# Designing a minibinder against a Succinivibrio DUF2513 domain-containing protein

Target sequence: MKRDWKIIQEILCAIEDNKVKMHWEQIPESEQKNVLLHYELLKESELITNYELVSDMDDDGKCTYHPNFLPQSPNVPGIRMTMKGYDLLEVLRDQTLWNRILSKAKSLGVKLTYEFIVQAIPVIYKTMM

Starting binder sequence: SIRALIAKFRAYLRENQSRLRRYQELARMEGGPIREEIEEEIEVIKRKIRRAQRKIRELEAQL

This is the structural model for those sequences.
Amino acid sequence: MKRDWKIIQEILCAIEDNKVKMHWEQIPESEQKNVLLHYELLKESELITNYELVSDMDDDGKCTYHPNFLPQSPNVPGIRMTMKGYDLLEVLRDQTLWNRILSKAKSLGVKLTYEFIVQAIPVIYKTMM
Amino acid sequence: SIRALIAKFRAYLRENQSRLRRYQELARMEGGPIREEIEEEIEVIKRKIRRAQRKIRELEAQL
């Protein structure tokens, strides 16, 4: 699976806008597995929480998967962003900051990873003036 | 094999039985439209459980 920061931004936007179900329903079948893998990546990175990956099994025992999105309330903590998730979304939406992060990764010859983004933010803020 | 397939459906059954218990607890904590959405998922889970139980019985009859 290749990390796609546009997919990540779309997922985080959908969560922020409480439109996860609608966004999922618009995902073409050919892209569903890749989008689910991005949900798993975001959960593993503690950027989102409280979703579950649900399996459907056919008569031959073959599994397909989809996310199960519970509604949000104080008692039912549906899928939501953590503070880290909100911070990342802010970066992804800030075209100037995002472009500087991309440029820094390119100049250093490193892969653009979540950890690079997190480590780069305070450095870039110190030099943005 | 039939035994391997039975094992897959038994794992699927256990997964959905666990989900059912969890969703029933969540539903008791909510009301209005939120409870209604949770209860709709509960009915989906119940259908999966019944289907898995039926499939396991059918496969066991073939042993």
């Amino acid at each position: 699976m290749k990390r796609d920061w546009k997919i990540i931004q779309e997922i985080l936007c959908a969560i922020e806008d409480n439109k996860v179900k609608m966004h999922w329903e618009q995902i073409p079948e050919s892209e569903q597995k890749n989008v689910l893998l991005h949900y798993e990546l975001l959960k593993e990175s503690e950027l989102i929480t409280n979703y579950e990956l649900v399996s459907d099994m056919d008569d031959d025992g073959k599994c397909t998967y989809h996310p199960n999105f519970l509604p949000q309330s104080p008692n039912v903590p549906g899928i939501r962003m953590t503070m880290k998730g909100y911070d990342l979304l802010e970066v992804l939406r800030d075209q100037t900051l995002w472009n500087r992060i991309l440029s820094k990764a390119k100049s250093l010859g490193v892969k653009l990873t979540y950890e690079f983004i997190v480590q780069a933010i305070p450095v870039i803020y110190k030099t943005m003036m | 094999s039939i035994r391997a397939l039975i094992a897959k459906f038994r794992a699927y059954l256990r997964e959905n039985q666990s989900r059912l218990r969890r969703y029933q607890e969540l539903a008791r904590m909510e009301g209005g439209p939120i409870r209604e959405e949770i209860e709709e998922e509960i009915e989906v889970i119940k259908r999966k459980i019944r289907r898995a139980q039926r499939k396991i019985r059918e496969l066991e009859a073939q042993l």

All structures and outcomes here are computed rather than measured, with each effect judged at the interface of a predicted complex.

## 1. Lys48His

The starting binder is the first parent, the design a variant is made from and compared with. Its Lys48, in helix 2, forms a salt bridge with target Asp56. What does Lys48His do?

The variant ranks worse, and the prediction cannot place it reliably on the target. Histidine is shorter than lysine and mostly uncharged, so it probably offers the aspartate a poorer partner.

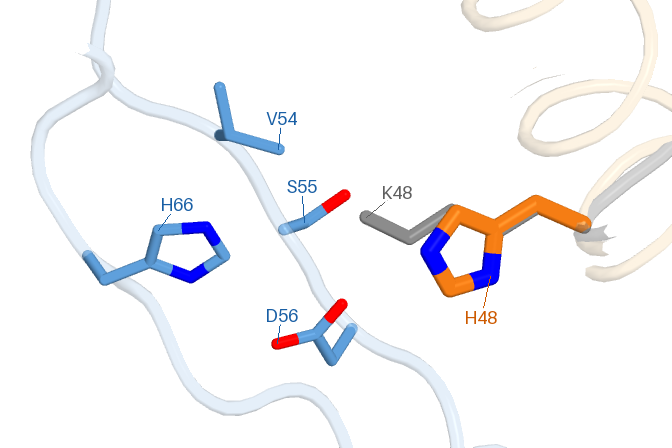
Lys48His is overlaid on the parent's pose near target Val54, Ser55, Asp56 and His66, with the old side chain gray, the new one orange and target residues blue. These views use one predicted model apiece and draw its polar contacts as dashes; a bond that most other predictions lack is treated as absent in the text.

## 2. Phe9Leu

In helix 1, binder Phe9 rests against target Met57 and Asp59. How does Phe9Leu compare?

It ranks far worse, with no trustworthy binding arrangement. Leucine is still hydrophobic, which suggests that the size or flat face of the ring matters here.

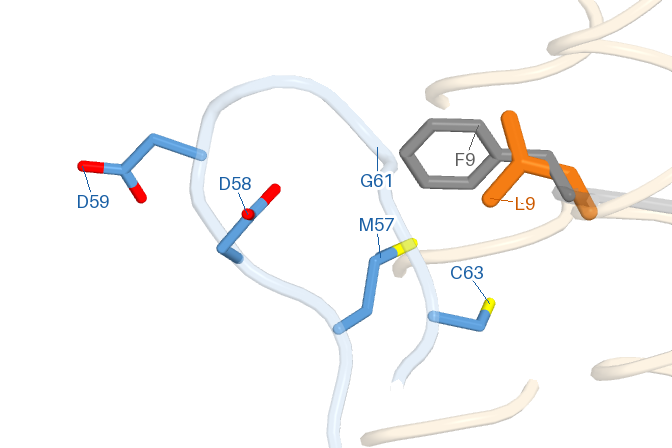
Phe9Leu is shown with target Met57, Asp58, Asp59, Gly61 and Cys63.

## 3. Arg22Val

Binder Arg22, also in helix 1, makes a salt bridge with target Glu52. What follows from Arg22Val?

The result ranks far worse, and its position on the target is uncertain. Valine has neither the reach nor the charge to pair with glutamate, a likely reason for the drop.

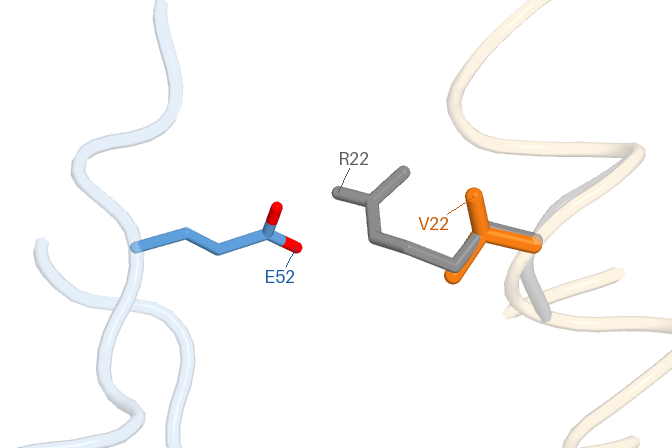
Arg22Val is laid onto the parent's pose beside target Glu52.

## 4. Lys55Glu

Binder Lys55 lies against target Asp59 from helix 2. What is the effect of Lys55Glu?

This variant ranks far worse and yields no dependable model of the complex. The substitution puts a negative charge near target Asp58, Asp59 and Asp60, so repulsion is a plausible cause.

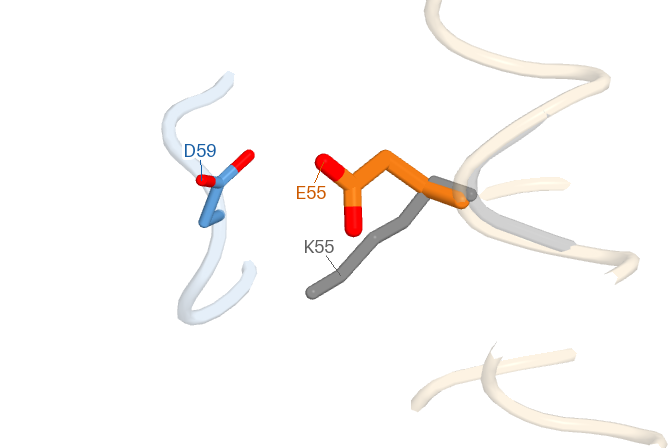
Lys55Glu is overlaid on the parent's pose next to target Asp59.

## 5. Glu39Leu

Binder Glu39, in helix 2, has no consistent contact with the target. How does Glu39Leu fare?

It ranks far better and becomes the parent. Leu39 makes no lasting contact either, but binder Phe9 now touches target Gly61, and binder Tyr12 hydrogen-bonds to the backbone of target Met57. The effect seems indirect: leucine favors helices and may steady the binder's fold, though the contacts cannot establish this.

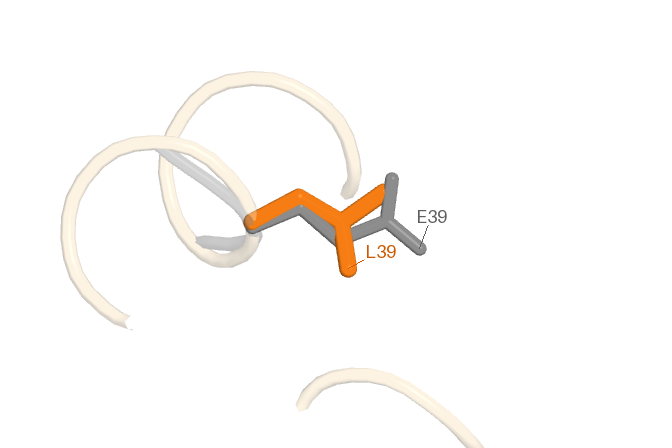
Glu39Leu is shown with the old binder laid onto the new pose and no target residue close enough to draw.

## 6. Lys8Ile

Binder Lys8, in helix 1, leans on target Met57. What happens with Lys8Ile?

The variant ranks far worse, and no convincing pose emerges. Isoleucine might seem a natural neighbor for methionine, but it branches close to the backbone and has no polar tip. The site may need lysine's flexible reach or its charged end.

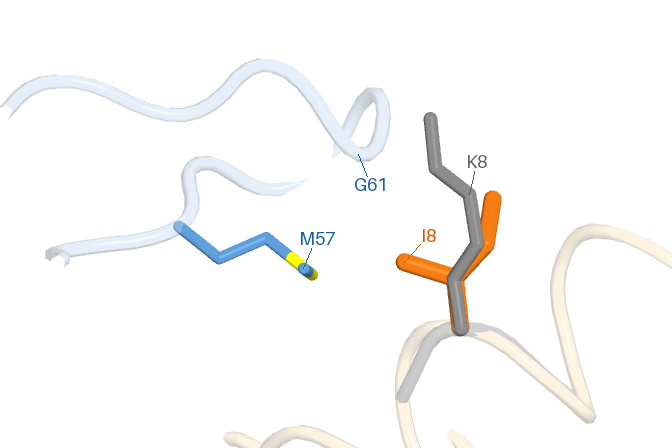
Lys8Ile is superimposed on the parent's pose with target Met57 and Gly61.

## 7. Arg51His

From helix 2, binder Arg51 hydrogen-bonds to the backbone of target Met57, touches Asp58 and forms a salt bridge with Asp59. Where does Arg51His rank?

It ranks better and is carried forward alongside Leu39. His51 only grazes those target residues, and binder Lys48 loses its salt bridge to target Asp56. The contacts do not explain the gain, although a compact polar side chain may be easier to accommodate beside this loop.

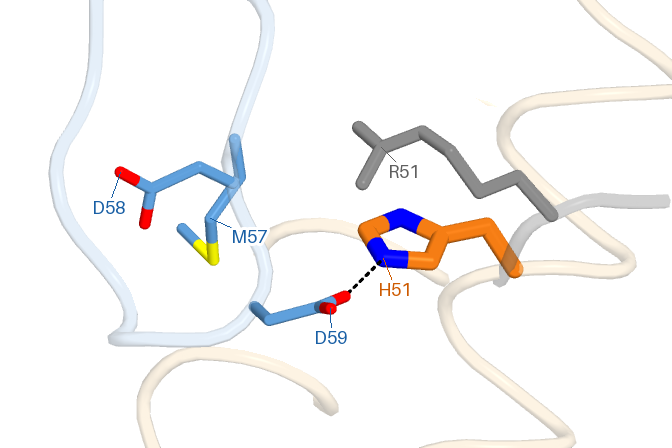
Arg51His appears with target Met57, Asp58 and Asp59.

## 8. Tyr23Val

Binder Tyr23, in helix 1, sits against target Leu70. What does Tyr23Val change?

The ranking is about the same, so the parent stays. Val23 still meets Leu70, suggesting that a small hydrophobic group is enough. Binder Glu41 gains contact with that leucine while binder Leu26 loses it, and the salt bridge from binder Arg22 to target Glu52 disappears.

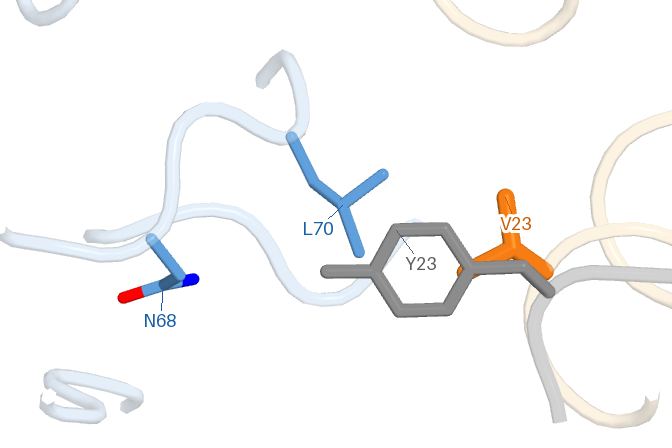
Tyr23Val is shown beside target Asn68 and Leu70.

## 9. Lys8Pro

In the current parent, binder Lys8 donates a hydrogen bond to the backbone of target Gly61. How does Lys8Pro perform?

It ranks far worse. Pro8 hardly reaches target Met57 or Gly61. Binder Tyr12 and Glu15 gain contacts with target Ser55, and binder Arg19 pairs with target Glu52, but binder Leu26 and Ile38 lose target Leu70 and Val76, respectively. Like isoleucine, proline lacks lysine's reach and amino group, and it probably distorts the helix as well.

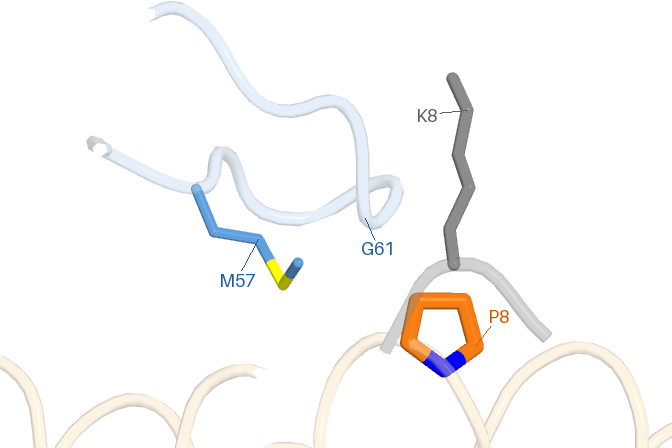
Lys8Pro is drawn with target Met57 and Gly61.

## 10. His51Phe

Binder His51 only brushes target Met57, Asp58 and Asp59. What comes of His51Phe?

The variant ranks far worse, and its docking is unreliable. Arginine and histidine can both donate hydrogen bonds, whereas phenylalanine cannot. A wholly nonpolar ring probably suits this acidic loop and its backbone poorly.

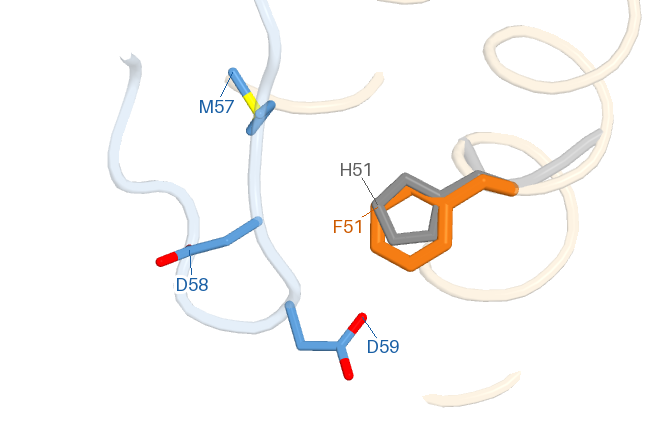
His51Phe is laid onto the parent's pose near target Met57, Asp58 and Asp59.

## 11. Arg22Met

Binder Arg22 forms a salt bridge with target Glu52 in this parent too. What does Arg22Met do to the ranking?

It ranks far worse. Met22 makes little contact with Glu52, and binder Ile38 leaves target Val76. New salt bridges from binder Arg19 to target Glu52 and binder Lys48 to target Asp56 do not compensate. With both short valine and long methionine faring badly, arginine's charged head seems important, although Tyr23Val shows that the bridge can lapse without a penalty.

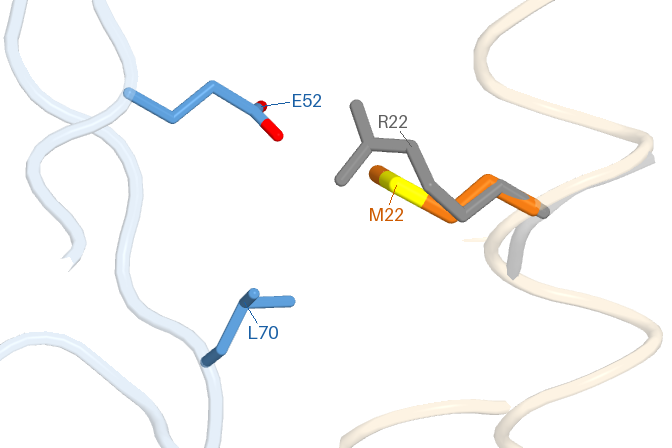
Arg22Met is shown with target Glu52 and Leu70.

## 12. Glu30His

Binder Glu30, in the loop between the helices, hydrogen-bonds to target Ser73 and Asn75 and touches Val76. How does Glu30His compare?

This substitution ranks far worse. His30 merely skims target Pro71 and Ser73. Binder Leu26 loses target Leu70 and Pro77, and binder Lys8 loses its bond to target Gly61, while contacts form with target Ser55 and Glu52. The ring probably cannot reproduce the way a carboxylate accepts hydrogen bonds from this target loop.

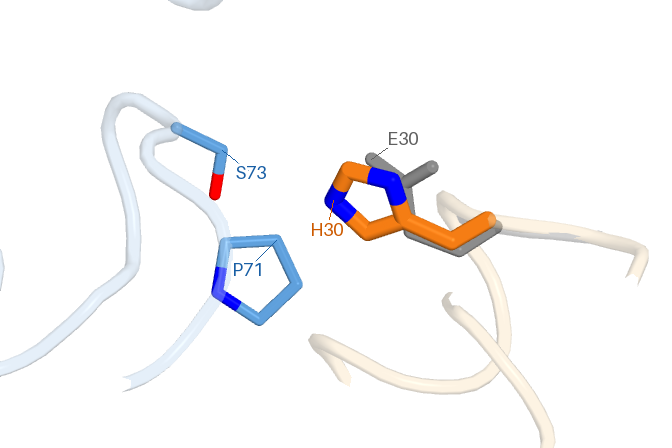
Glu30His is shown with target Pro71 and Ser73, with the old binder laid onto the new pose.

## 13. Glu30Lys

The parent retains Glu30 and its contacts with target Ser73, Asn75 and Val76. What happens with Glu30Lys?

The variant ranks worse, a smaller drop than with histidine. Lys30 hydrogen-bonds to the backbone of target Pro74 instead, which may soften the loss of the carboxylate. Binder Arg19 pairs with target Glu52, but binder Leu26 and Ile38 again lose target Leu70 and Val76. Glutamate appears to seat this end of the binder better than either replacement.

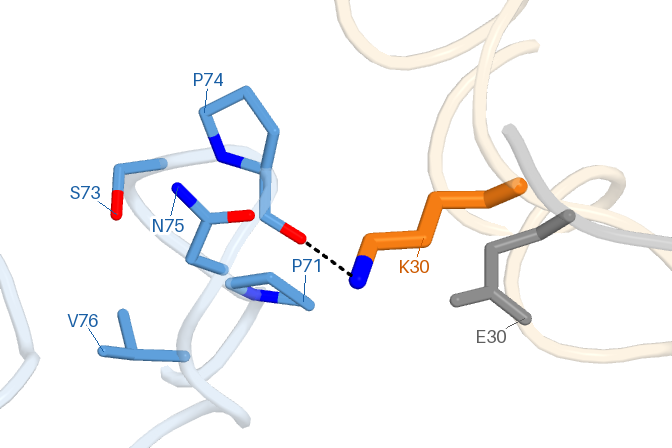
Glu30Lys appears with target Pro71, Ser73, Pro74, Asn75 and Val76.

## 14. Ile38Glu

Binder Ile38, in helix 2, nestles against target Val76. What is the effect of Ile38Glu?

It ranks far worse. Glu38 keeps no regular contact with the target, binder Leu26 loses target Leu70, and binder Glu30 loses its hydrogen bonds to target Ser73 and Asn75. Binder Glu15, Arg19 and Glu41 gain contacts, to no avail. A charge is costly to bury against valine and probably unsettles the surrounding hydrophobic patch.

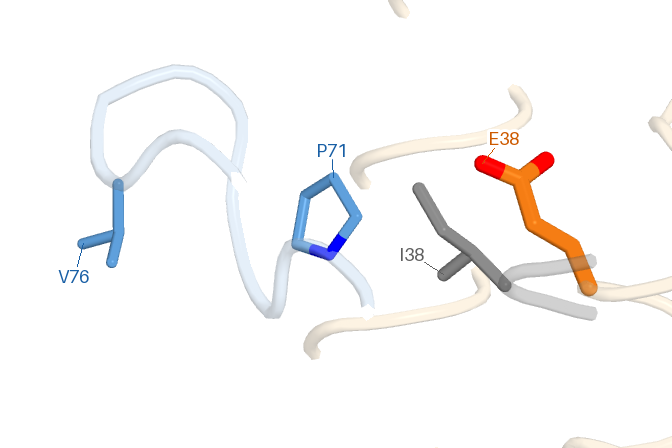
Ile38Glu is drawn beside target Pro71 and Val76.

## 15. Tyr23Phe

Binder Tyr23 touches target Leu70. How does Tyr23Phe, which removes only the hydroxyl, fare?

The ranking is essentially unchanged, and the parent is kept. Phe23 maintains the contact with Leu70. Together with the valine variant, this suggests that position 23 supplies hydrophobic surface and needs neither the hydroxyl nor the ring.

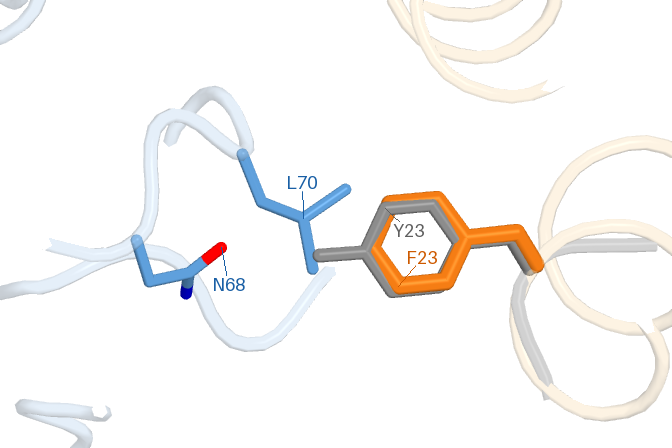
Tyr23Phe is shown with target Asn68 and Leu70.

## 16. Ile34Asn

Early in helix 2, binder Ile34 lies against target Pro71. What follows from Ile34Asn?

The variant ranks far worse, even though Asn34 still touches Pro71. Binder Lys8, Leu26 and Glu30 lose contacts with target Gly61, Leu70 and Val76, respectively, while others form at target Ser55 and Glu52. A polar amide is probably a poor match for proline's nonpolar ring, and asparagine may also weaken the helix.

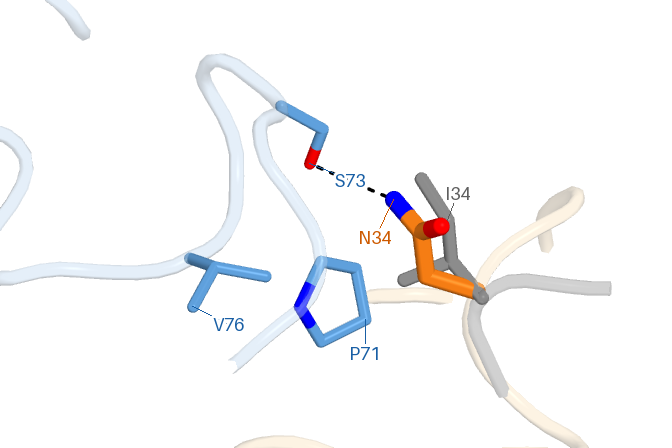
Ile34Asn is shown near target Pro71, Ser73 and Val76, with the old binder laid onto the new pose.

## 17. Tyr12Ile

In helix 1, binder Tyr12 covers target Asp56 and Met57 and hydrogen-bonds to the Met57 backbone. Where does Tyr12Ile rank?

It ranks far worse, and the prediction cannot settle on a credible complex. Isoleucine removes both the broad ring and the hydroxyl. Either loss could be responsible, and this variant does not separate them.

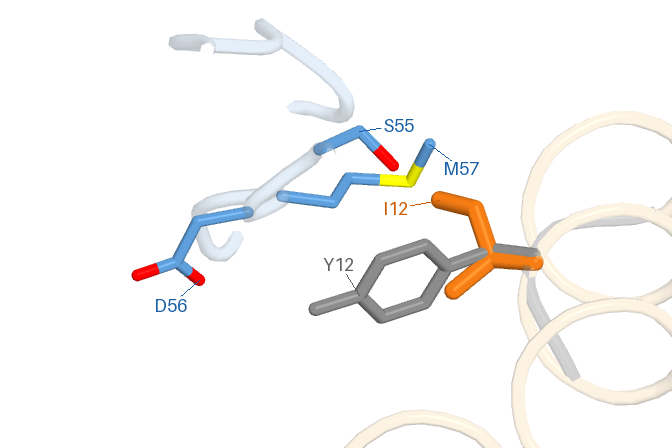
Tyr12Ile is overlaid on the parent's pose with target Ser55, Asp56 and Met57.

## 18. Leu26Tyr

Binder Leu26, late in helix 1, touches target Leu70 and Pro77. What does Leu26Tyr do?

The variant ranks better and becomes the parent. Tyr26 keeps both contacts and also reaches target Val76, although binder Glu30 gives up its hydrogen bond to target Asn75. The larger ring probably covers this hydrophobic patch more completely.

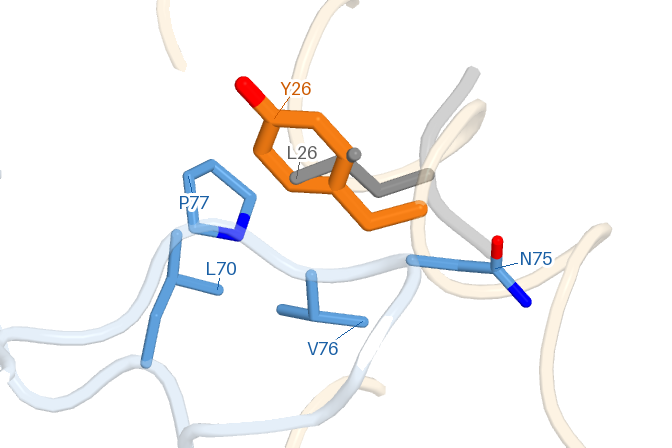
Leu26Tyr appears with target Leu70, Asn75, Val76 and Pro77.

## 19. Glu41Tyr

Binder Glu41, in helix 2, forms a salt bridge with target Lys21 and touches Phe69. How does Glu41Tyr compare?

It ranks about level with the parent and is not adopted. Tyr41 lies against both target residues, and binder Met29, through a backbone hydrogen bond, and Glu30, through another hydrogen bond, engage target Asn75. These gains may roughly offset the lost charge pair.

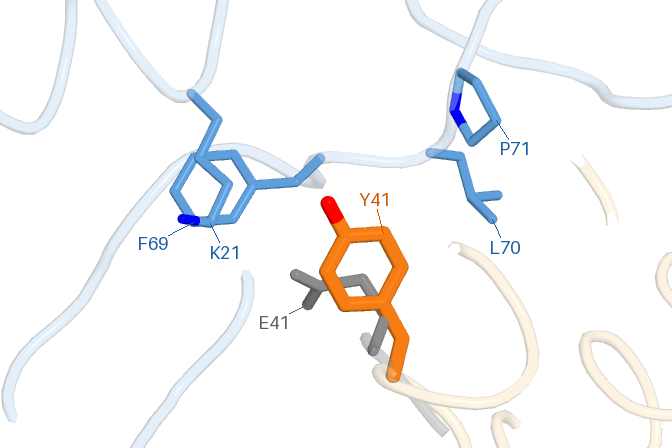
Glu41Tyr is shown with target Lys21, Phe69, Leu70 and Pro71.

## The resulting design

The best design is variant 18, which carries Glu39Leu, Arg51His and Leu26Tyr. It ranks far better than the starting binder, and its interface is predicted with confidence.

Final binder sequence: SIRALIAKFRAYLRENQSRLRRYQEYARMEGGPIREEILEEIEVIKRKIRHAQRKIRELEAQL

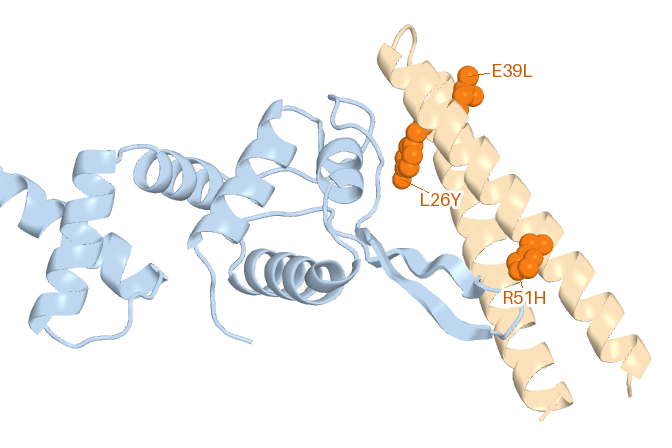
The whole final complex is shown with the target pale blue, the binder pale orange and the side chains that differ from the start as orange spheres.

## What this target wants from a binder

Along the target's acidic stretch from Asp56 to Gly61, the predictions favor aromatic side chains on Met57, supplied by binder Phe9 and Tyr12, flanked by lysines at 8, 48 and 55. Binder position 51 does best with histidine, which in the final model hydrogen-bonds to the backbone of target Met57 and touches Asp59. Nearby, arginine is preferred at binder position 22, opposite target Glu52.

Around target Leu70, Pro71, Val76 and Pro77, the predictions favor hydrophobic cover from binder Tyr26, Ile34 and Ile38, with binder Glu30 hydrogen-bonding to target Ser73. Binder position 23 accepts tyrosine, phenylalanine or valine, and 41 accepts glutamate or tyrosine. Leucine is strongly favored over glutamate at binder position 39, despite having no direct hold on the target.

The binder changes to avoid, on these predictions, are aliphatic replacements at 9 and 12, isoleucine or proline at 8, uncharged residues at 22, histidine at 48, phenylalanine at 51 and a negative charge at 55. Polar residues at 34 and 38 and the loss of Glu30 are also disfavored.